The nanobody in this example covers a surface of a PepSY domain-containing protein from an unclassified Marinobacterium, made up of a strand edge, neighboring helices and the loops leading into them. Structures and binding outcomes alike are in silico predictions, not measurements.

Target sequence: MPSNAGENLSQREARELLESGHILSLSELHGRHAETFTGKILDLELERKDGKLIYEFEVLGSDGEVREYYIDAASGELLEEKLED

Starting nanobody: DVQLVESGGGSVQAGGSLRLSCAASGKTIEILFGGWFRQAPGKEREGVAAGFSDSGRTYYADSVKGRFTVSLDNAENTVYLQMNSLKPEDTALYYCAALIEPDDEDSDFRATAYWGQGTQVTVSS

In silico complex, binder last:
């Protein structure tokens, strides 16, 4: 079976998609999810998985827990939130 | 290998001003998001201000709005915090944090957070 891991996009691909309006920028996503991102962003990736473009954020919350957030890069929809511990 | 180095901290009388700088060392990098946190002794670390490189959008804690200004200069790979009308309550260790990616178009799009060592700000009444 093939791996379920997504494939990361290159920096060039990400820039092209941003400039063409196919995906939302970091500041747009932060504005739409301000309550979700009350903590500190530790890491950010852009990947293609299951036919979708996905931003994956790792965020350290004020409670000391690290959570992963998977957001549809085109629509800004939060797809999944999970605790890394 | 990226390192963040803060400078500009110090002691000042209430009502005074300070400007903090946070320089990112490293080859061919880009700061996507840069900001400042602070921690007073015995208190939780809190976010102070942050700026985004893509839009220039900024965010401020309510306690510092109108007094502090964050800015981000990717030509100098530096994040700044202008602190005006300082109060004793602003006394804290101030940390820079930045979400940084390599400036290499063929690399995977991935940005990682880096933290500075902190610079002390002390405001006396």

Numbering is sequential along each chain, with no antibody scheme. The binder's CDR3 runs along the target's strand at Leu42 to Glu45 and reaches Gln11 and Arg12, while CDR2 covers Ser25 to His30. Each design mutates the current lead, initially the starting nanobody, and is compared with it.

The first design combines F33V, R110K and T112S. Phe33 grazes the target's Leu26, Arg110 forms salt bridges with its Asp43 and Glu45, and Thr112 hydrogen-bonds to Asp43. Binding-wise, the variant is predicted to be severely impaired. No reliable complex emerges to show which mutation is responsible.

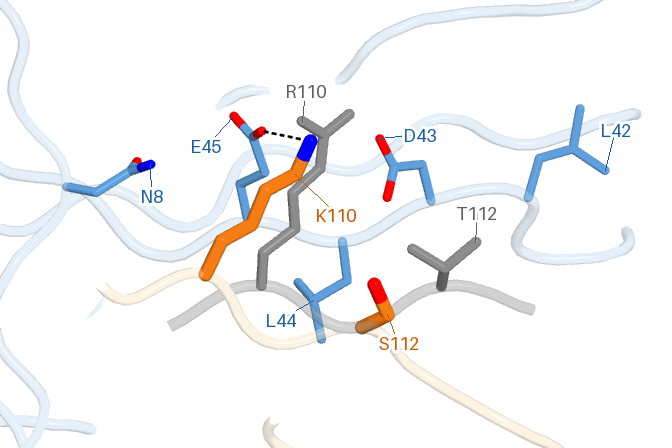
R110K and T112S near the target's Asp43 and Glu45, with old side chains gray, new ones orange and target residues blue. Here and below, any dashes link polar atoms that lie close in one sampled model; the text counts only contacts that most of the models share.

F109Y and T112K come next. Phe109 nestles among the target's Gln11, Ala14, Leu44, Glu45 and Leu46, and Thr112 bonds to Asp43. The pair is worth a look, because it impairs predicted binding. Tyr109 keeps most of the ring's contacts, while Lys112 only brushes the target's Leu42 and Asp43. A hydroxyl may be unwelcome in this largely nonpolar pocket, though its effect is not isolated.

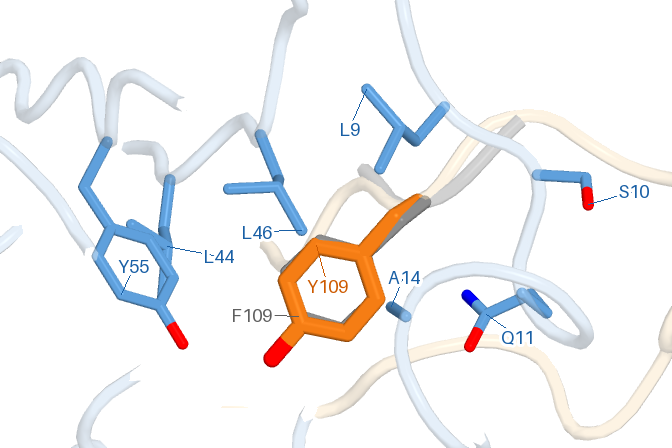
F109Y among the target's Ala14, Leu44, Leu46 and Tyr55.

Another design carries R57S, D104G and A111G. Arg57 lies lightly against the target's Ser27 and Gly31, the Asp104 backbone bonds to its Gln11, and Ala111 pairs backbone to backbone with its Leu44. Modeling suggests that the binder loses affinity. Its placement is uncertain, but the added glycines could loosen CDR3.

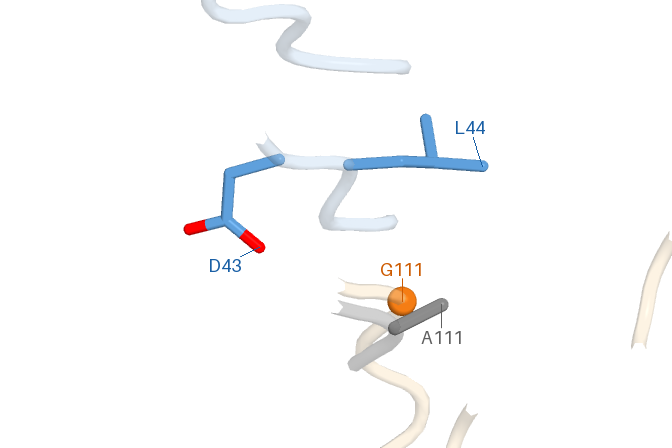
A111G beside the target's Asp43 and Leu44.

E105Q and D108I remove acidic groups from CDR3. Glu105 holds the target's Arg12 by a salt bridge and a backbone bond, and Asp108 rests against its Asn8. Introducing them leaves predicted affinity about unchanged. Gln105 keeps the backbone bond and Ile108 still meets Asn8, so the lost salt bridge appears dispensable.

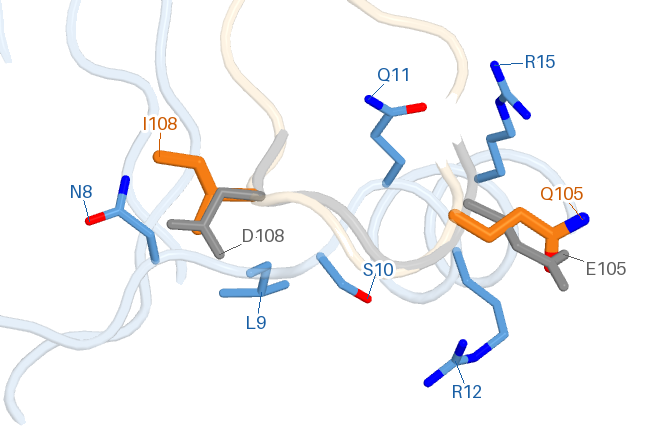
E105Q and D108I near the target's Asn8 and Arg12.

E105S and A111G shorten the residues bonded to the target's Arg12 and Leu44, respectively. With both in place, modeled binding is far weaker than for the current lead, and the binder finds no dependable position. A111G has now appeared in two weakened designs, perhaps because glycine destabilizes strand pairing, though it is never tested alone.

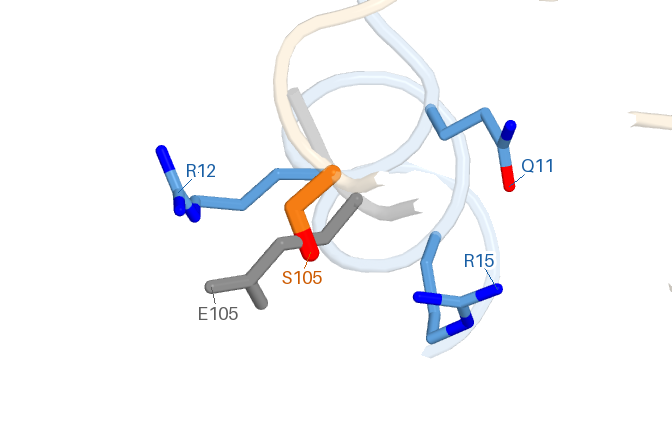
E105S near the target's Gln11, Arg12 and Arg15.

P102W, E105D and S107V alter the stretch where the Pro102 and Ser107 backbones bond to the target's Gln11 and Glu105 engages its Arg12. In binding terms, this variant is predicted to be much worse. The complex cannot be trusted, although bulky tryptophan and branched valine could plausibly distort the turn.

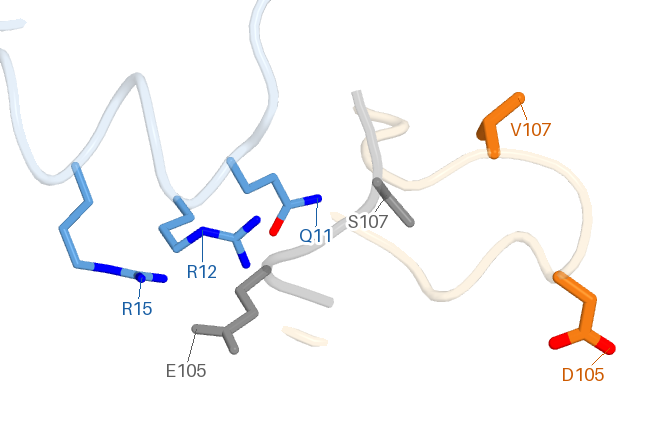
E105D and S107V, overlaid on the lead's pose, near the target's Gln11 and Arg12.

In the next design, L99F enlarges a leucine lying against the target's Ile41 and Leu44, and D108N neutralizes the aspartate beside its Asn8. The combination is instructive, because it sharply reduces computed binding. No clear arrangement results. Since position 108 has already accepted isoleucine, crowding by Phe99 is the likelier cause.

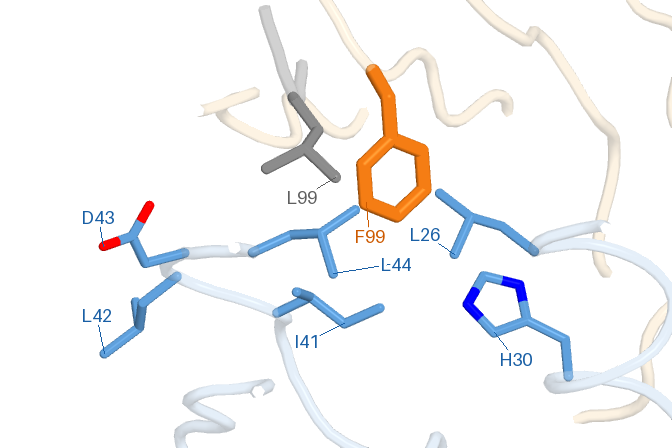
L99F among the target's Leu26, Ile41 and Leu44.

D54E, E105D and A111P touch separate sites. Asp54 hydrogen-bonds to the target's Ser25, Leu26 and Ser27, Glu105 pairs with its Arg12, and Ala111 with its Leu44. Modeling indicates a large loss of affinity, with no credible docking. Proline lacks the amide hydrogen used in strand pairing, and a longer Glu54 may overshoot its partners.

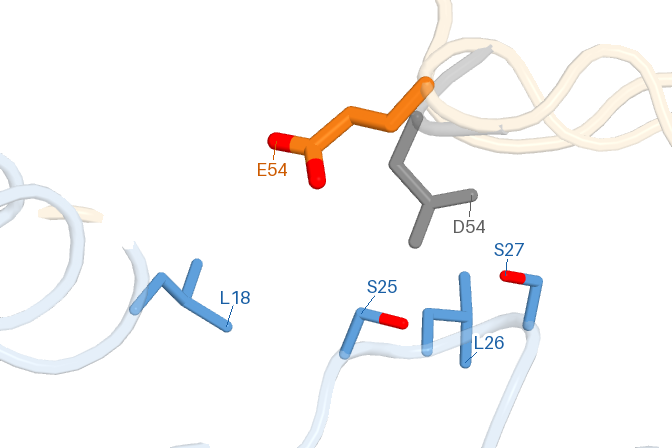
D54E, overlaid on the lead's pose, beside the target's Ser25, Leu26 and Ser27.

E105P and D108P place prolines at the residues facing the target's Arg12 and Asn8. Introducing them leaves expected affinity essentially where it was. Pro105 gives up the salt bridge but bonds through its backbone to both Gln11 and Arg12, and Pro108 still touches Asn8. The loop apparently accommodates rigid residues here.

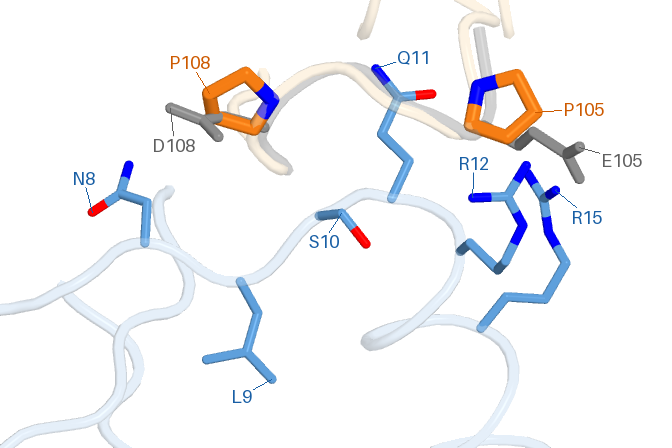
E105P and D108P near the target's Asn8, Gln11 and Arg12.

E105H and R110E replace the binder's salt-bridge partners for the target's Arg12 and for its Asp43 and Glu45, respectively. With these in place, predicted binding is much weaker, and the binder's position is unresolved. Position 105 can spare its charge, so the stronger suspect is Glu110, an acid that would face acids.

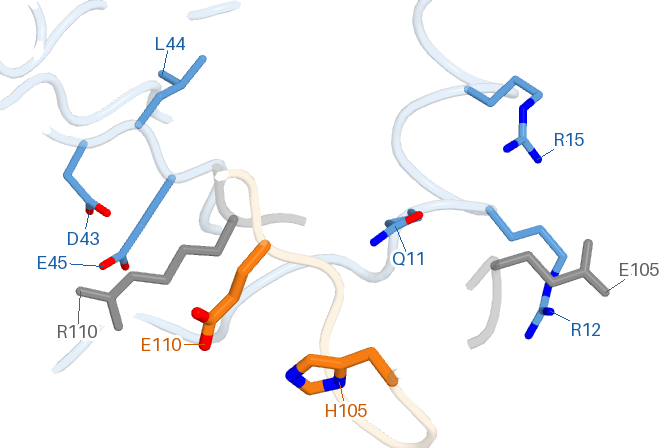
R110E and E105H, overlaid on the lead's pose, near the target's Arg12, Asp43 and Glu45.

E105P and D108P return, now with S107G. The original residues meet the target's Arg12, Asn8 and, through the Ser107 backbone, Gln11. Binding-wise, the variant is predicted to be improved, and it becomes the current lead. Gly107 keeps the bond to Gln11, and the Pro108 backbone adds another. The prolines alone were neutral, so glycine makes the difference in this setting, probably by permitting a turn that serine disfavors.

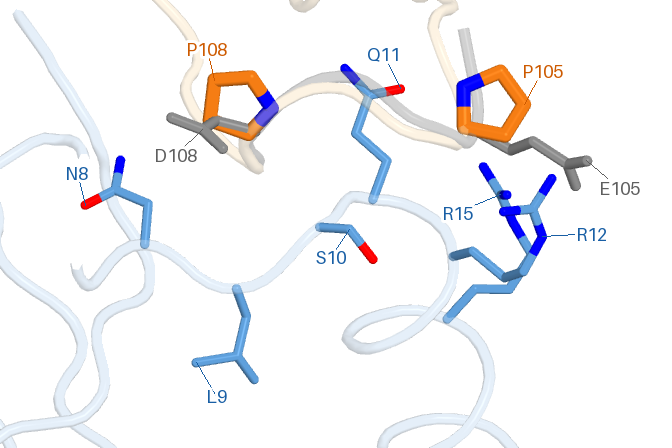
E105P and D108P beside the target's Asn8, Ser10, Gln11 and Arg12.

On this lead come Y59N, G107L and F109I. Tyr59 hydrogen-bonds to the target's His30, Gly107 bonds to its Gln11, and Phe109 fills the pocket by its Ala14, Leu44 and Leu46. The set merits attention, because it greatly impairs predicted binding. No convincing complex forms, and the loss of either ring or of the glycine could contribute.

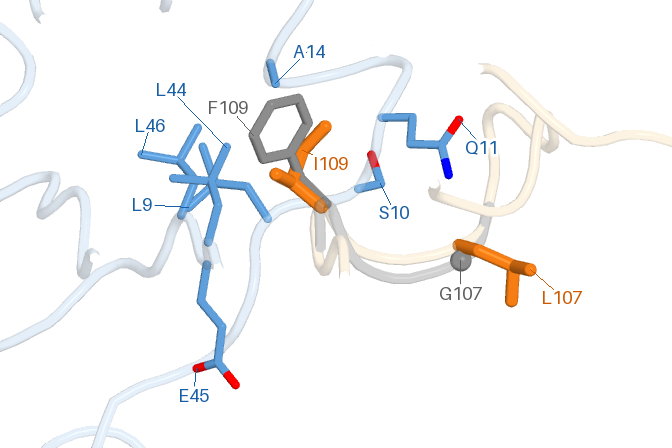
F109I and G107L near the target's Gln11, Ala14, Leu44 and Leu46.

F33I and T112K change a residue skimming the target's Leu26 and the threonine bonded to its Asp43. Modeling suggests that the binder gains affinity, and both mutations are carried forward. Ile33 and Lys112 touch the target only lightly, but the binder's Leu32 now rests on Leu26 and its Glu101 hydrogen-bonds to Gln11. Lysine may suit the acidic strand, though credit cannot be divided. Its presence here also points to F109Y as the earlier pairing's liability.

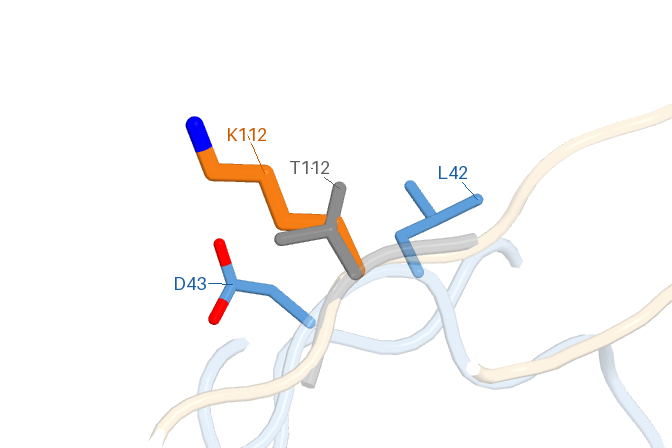
T112K beside the target's Leu42 and Asp43.

E101V, P108D and A113Y follow. Glu101 and Pro108 bond to the target's Gln11, Pro108 also touches its Asn8, and Ala113 pairs with its Leu42. Introducing them decreases predicted affinity. Val101 loses the hydrogen bond, Asp108 keeps the proline's contacts, and Tyr113 reaches the target's Ile41 while the binder's Leu99 leaves Leu44. The tyrosine may disturb nearby packing, or the loop may miss its proline.

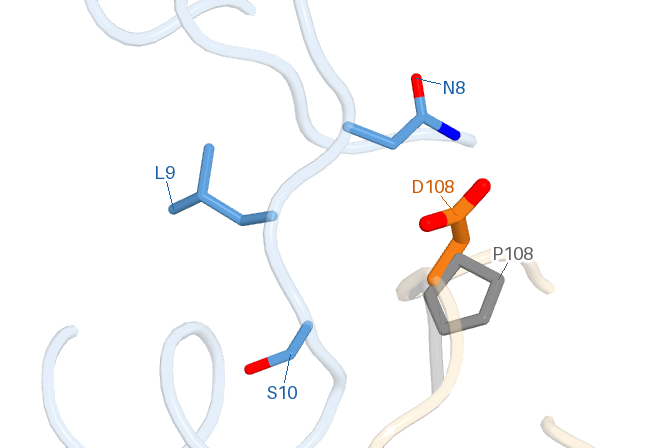
P108D near the target's Asn8, Leu9 and Ser10.

P105E and G107S restore the original residues where the binder's backbone grips the target's Gln11 and Arg12. With these in place, computed binding is weaker than for the current lead. Glu105 forms salt bridges with the target's Arg12 and Arg15, yet Pro108 loses its backbone bond to Gln11. Loop shape seems to matter more here than charge pairing.

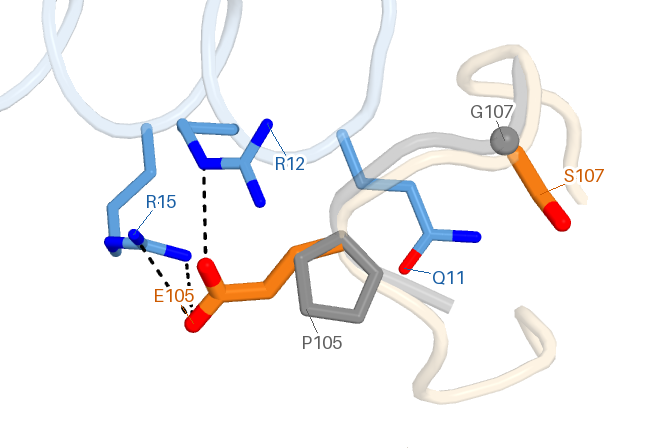
P105E and G107S near the target's Gln11, Arg12 and Arg15.

T58A changes a residue with no steady target contact, and E101L replaces the glutamate hydrogen-bonded to the target's Gln11. For binding, this variant is predicted to be improved, and it takes over as the current lead. Leu101 lies against Gln11 without the hydrogen bond, and Ala58 remains uninvolved. Leucine may cover the glutamine without the cost of burying a charge, but the contacts do not clearly explain the gain.

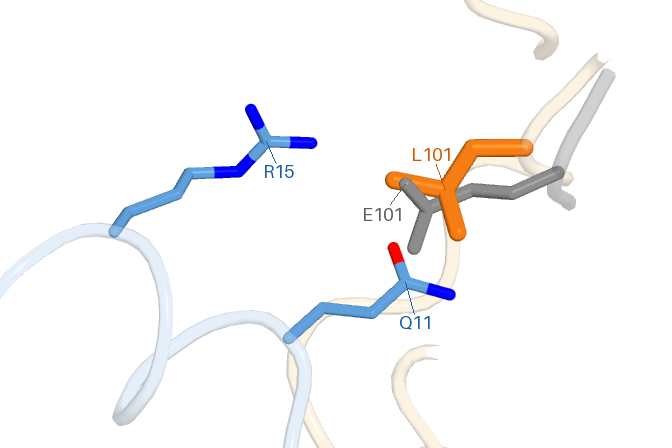
E101L beside the target's Gln11 and Arg15.

L32F and F109T add a ring at the leucine touching the target's Leu26 and remove the ring between its Gln11, Ala14, Leu44 and Leu46. The exchange is informative, because it strongly impairs modeled binding. Phe32 reaches the target's Leu44, while Thr109 loses Leu44 and hydrogen-bonds to the backbone of Leu9, Ser10 and Gln11. Those polar bonds probably cannot replace a filled pocket, although Phe32 may share the blame.

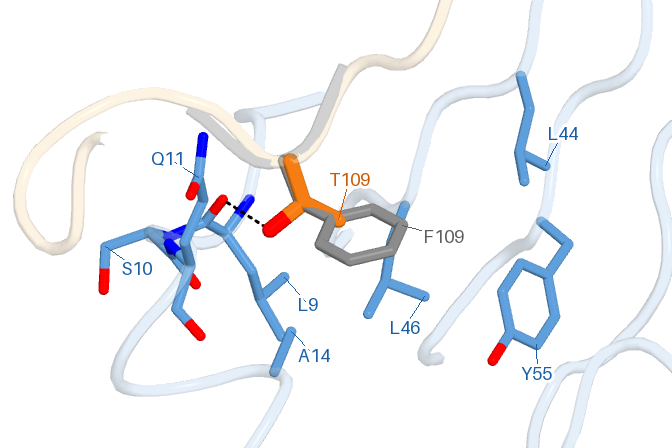
F109T among the target's Leu9, Gln11, Ala14 and Leu46.

P105T and G107H replace the proline bonded to the target's Gln11 and Arg12 and the glycine bonded to Gln11. Modeling suggests that the binder loses affinity. The backbone bonds persist and Thr105 adds a hydrogen bond to Arg12, so the contacts do not account for the loss. A less favorable turn is one possibility.

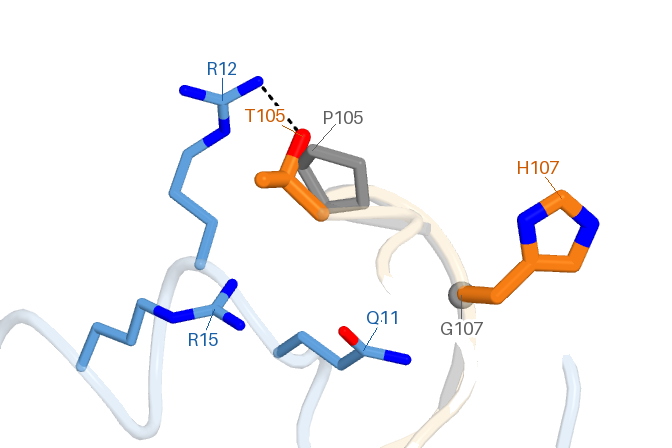
P105T and G107H near the target's Gln11, Arg12 and Arg15.

The best design overall carries F33I, T58A, E101L, E105P, S107G, D108P and T112K. It is predicted to bind far better than the starting nanobody, with a confidently modeled interface.

Final sequence: DVQLVESGGGSVQAGGSLRLSCAASGKTIEILIGGWFRQAPGKEREGVAAGFSDSGRAYYADSVKGRFTVSLDNAENTVYLQMNSLKPEDTALYYCAALILPDDPDGPFRAKAYWGQGTQVTVSS

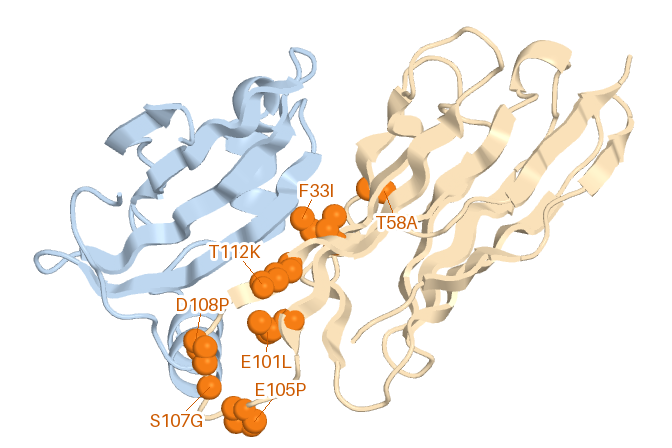
The final complex, with the target pale blue, the binder pale orange and side chains that differ from the start as orange spheres.

The predictions favor a binder whose CDR3 matches the target's backbone and fills its nonpolar pocket. Binder positions 111 and 113 suit alanine, pairing with the target's Leu44 and Leu42, and position 109 suits phenylalanine against its Ala14, Leu44 and Leu46. Arg110 complements the target's Asp43 and Glu45, and lysine is accepted at 112. Around the target's Gln11 and Arg12, the favored loop has Leu101, Pro105, Gly107 and Pro108, with Asp106 supplying a salt bridge. The binder's Leu99 covers the target's Ile41 and Leu44, while its Leu32, Phe52 and Asp54 hold the region around Leu26.

Judging from mutations made in combination, the predictions disfavor an acid at binder position 110, glycine or proline at 111, a ring at 99, any side chain at 107 and substitutes for Phe109. Extra salt bridges and hydrogen bonds appear to offer little when they come at the expense of loop shape or pocket packing.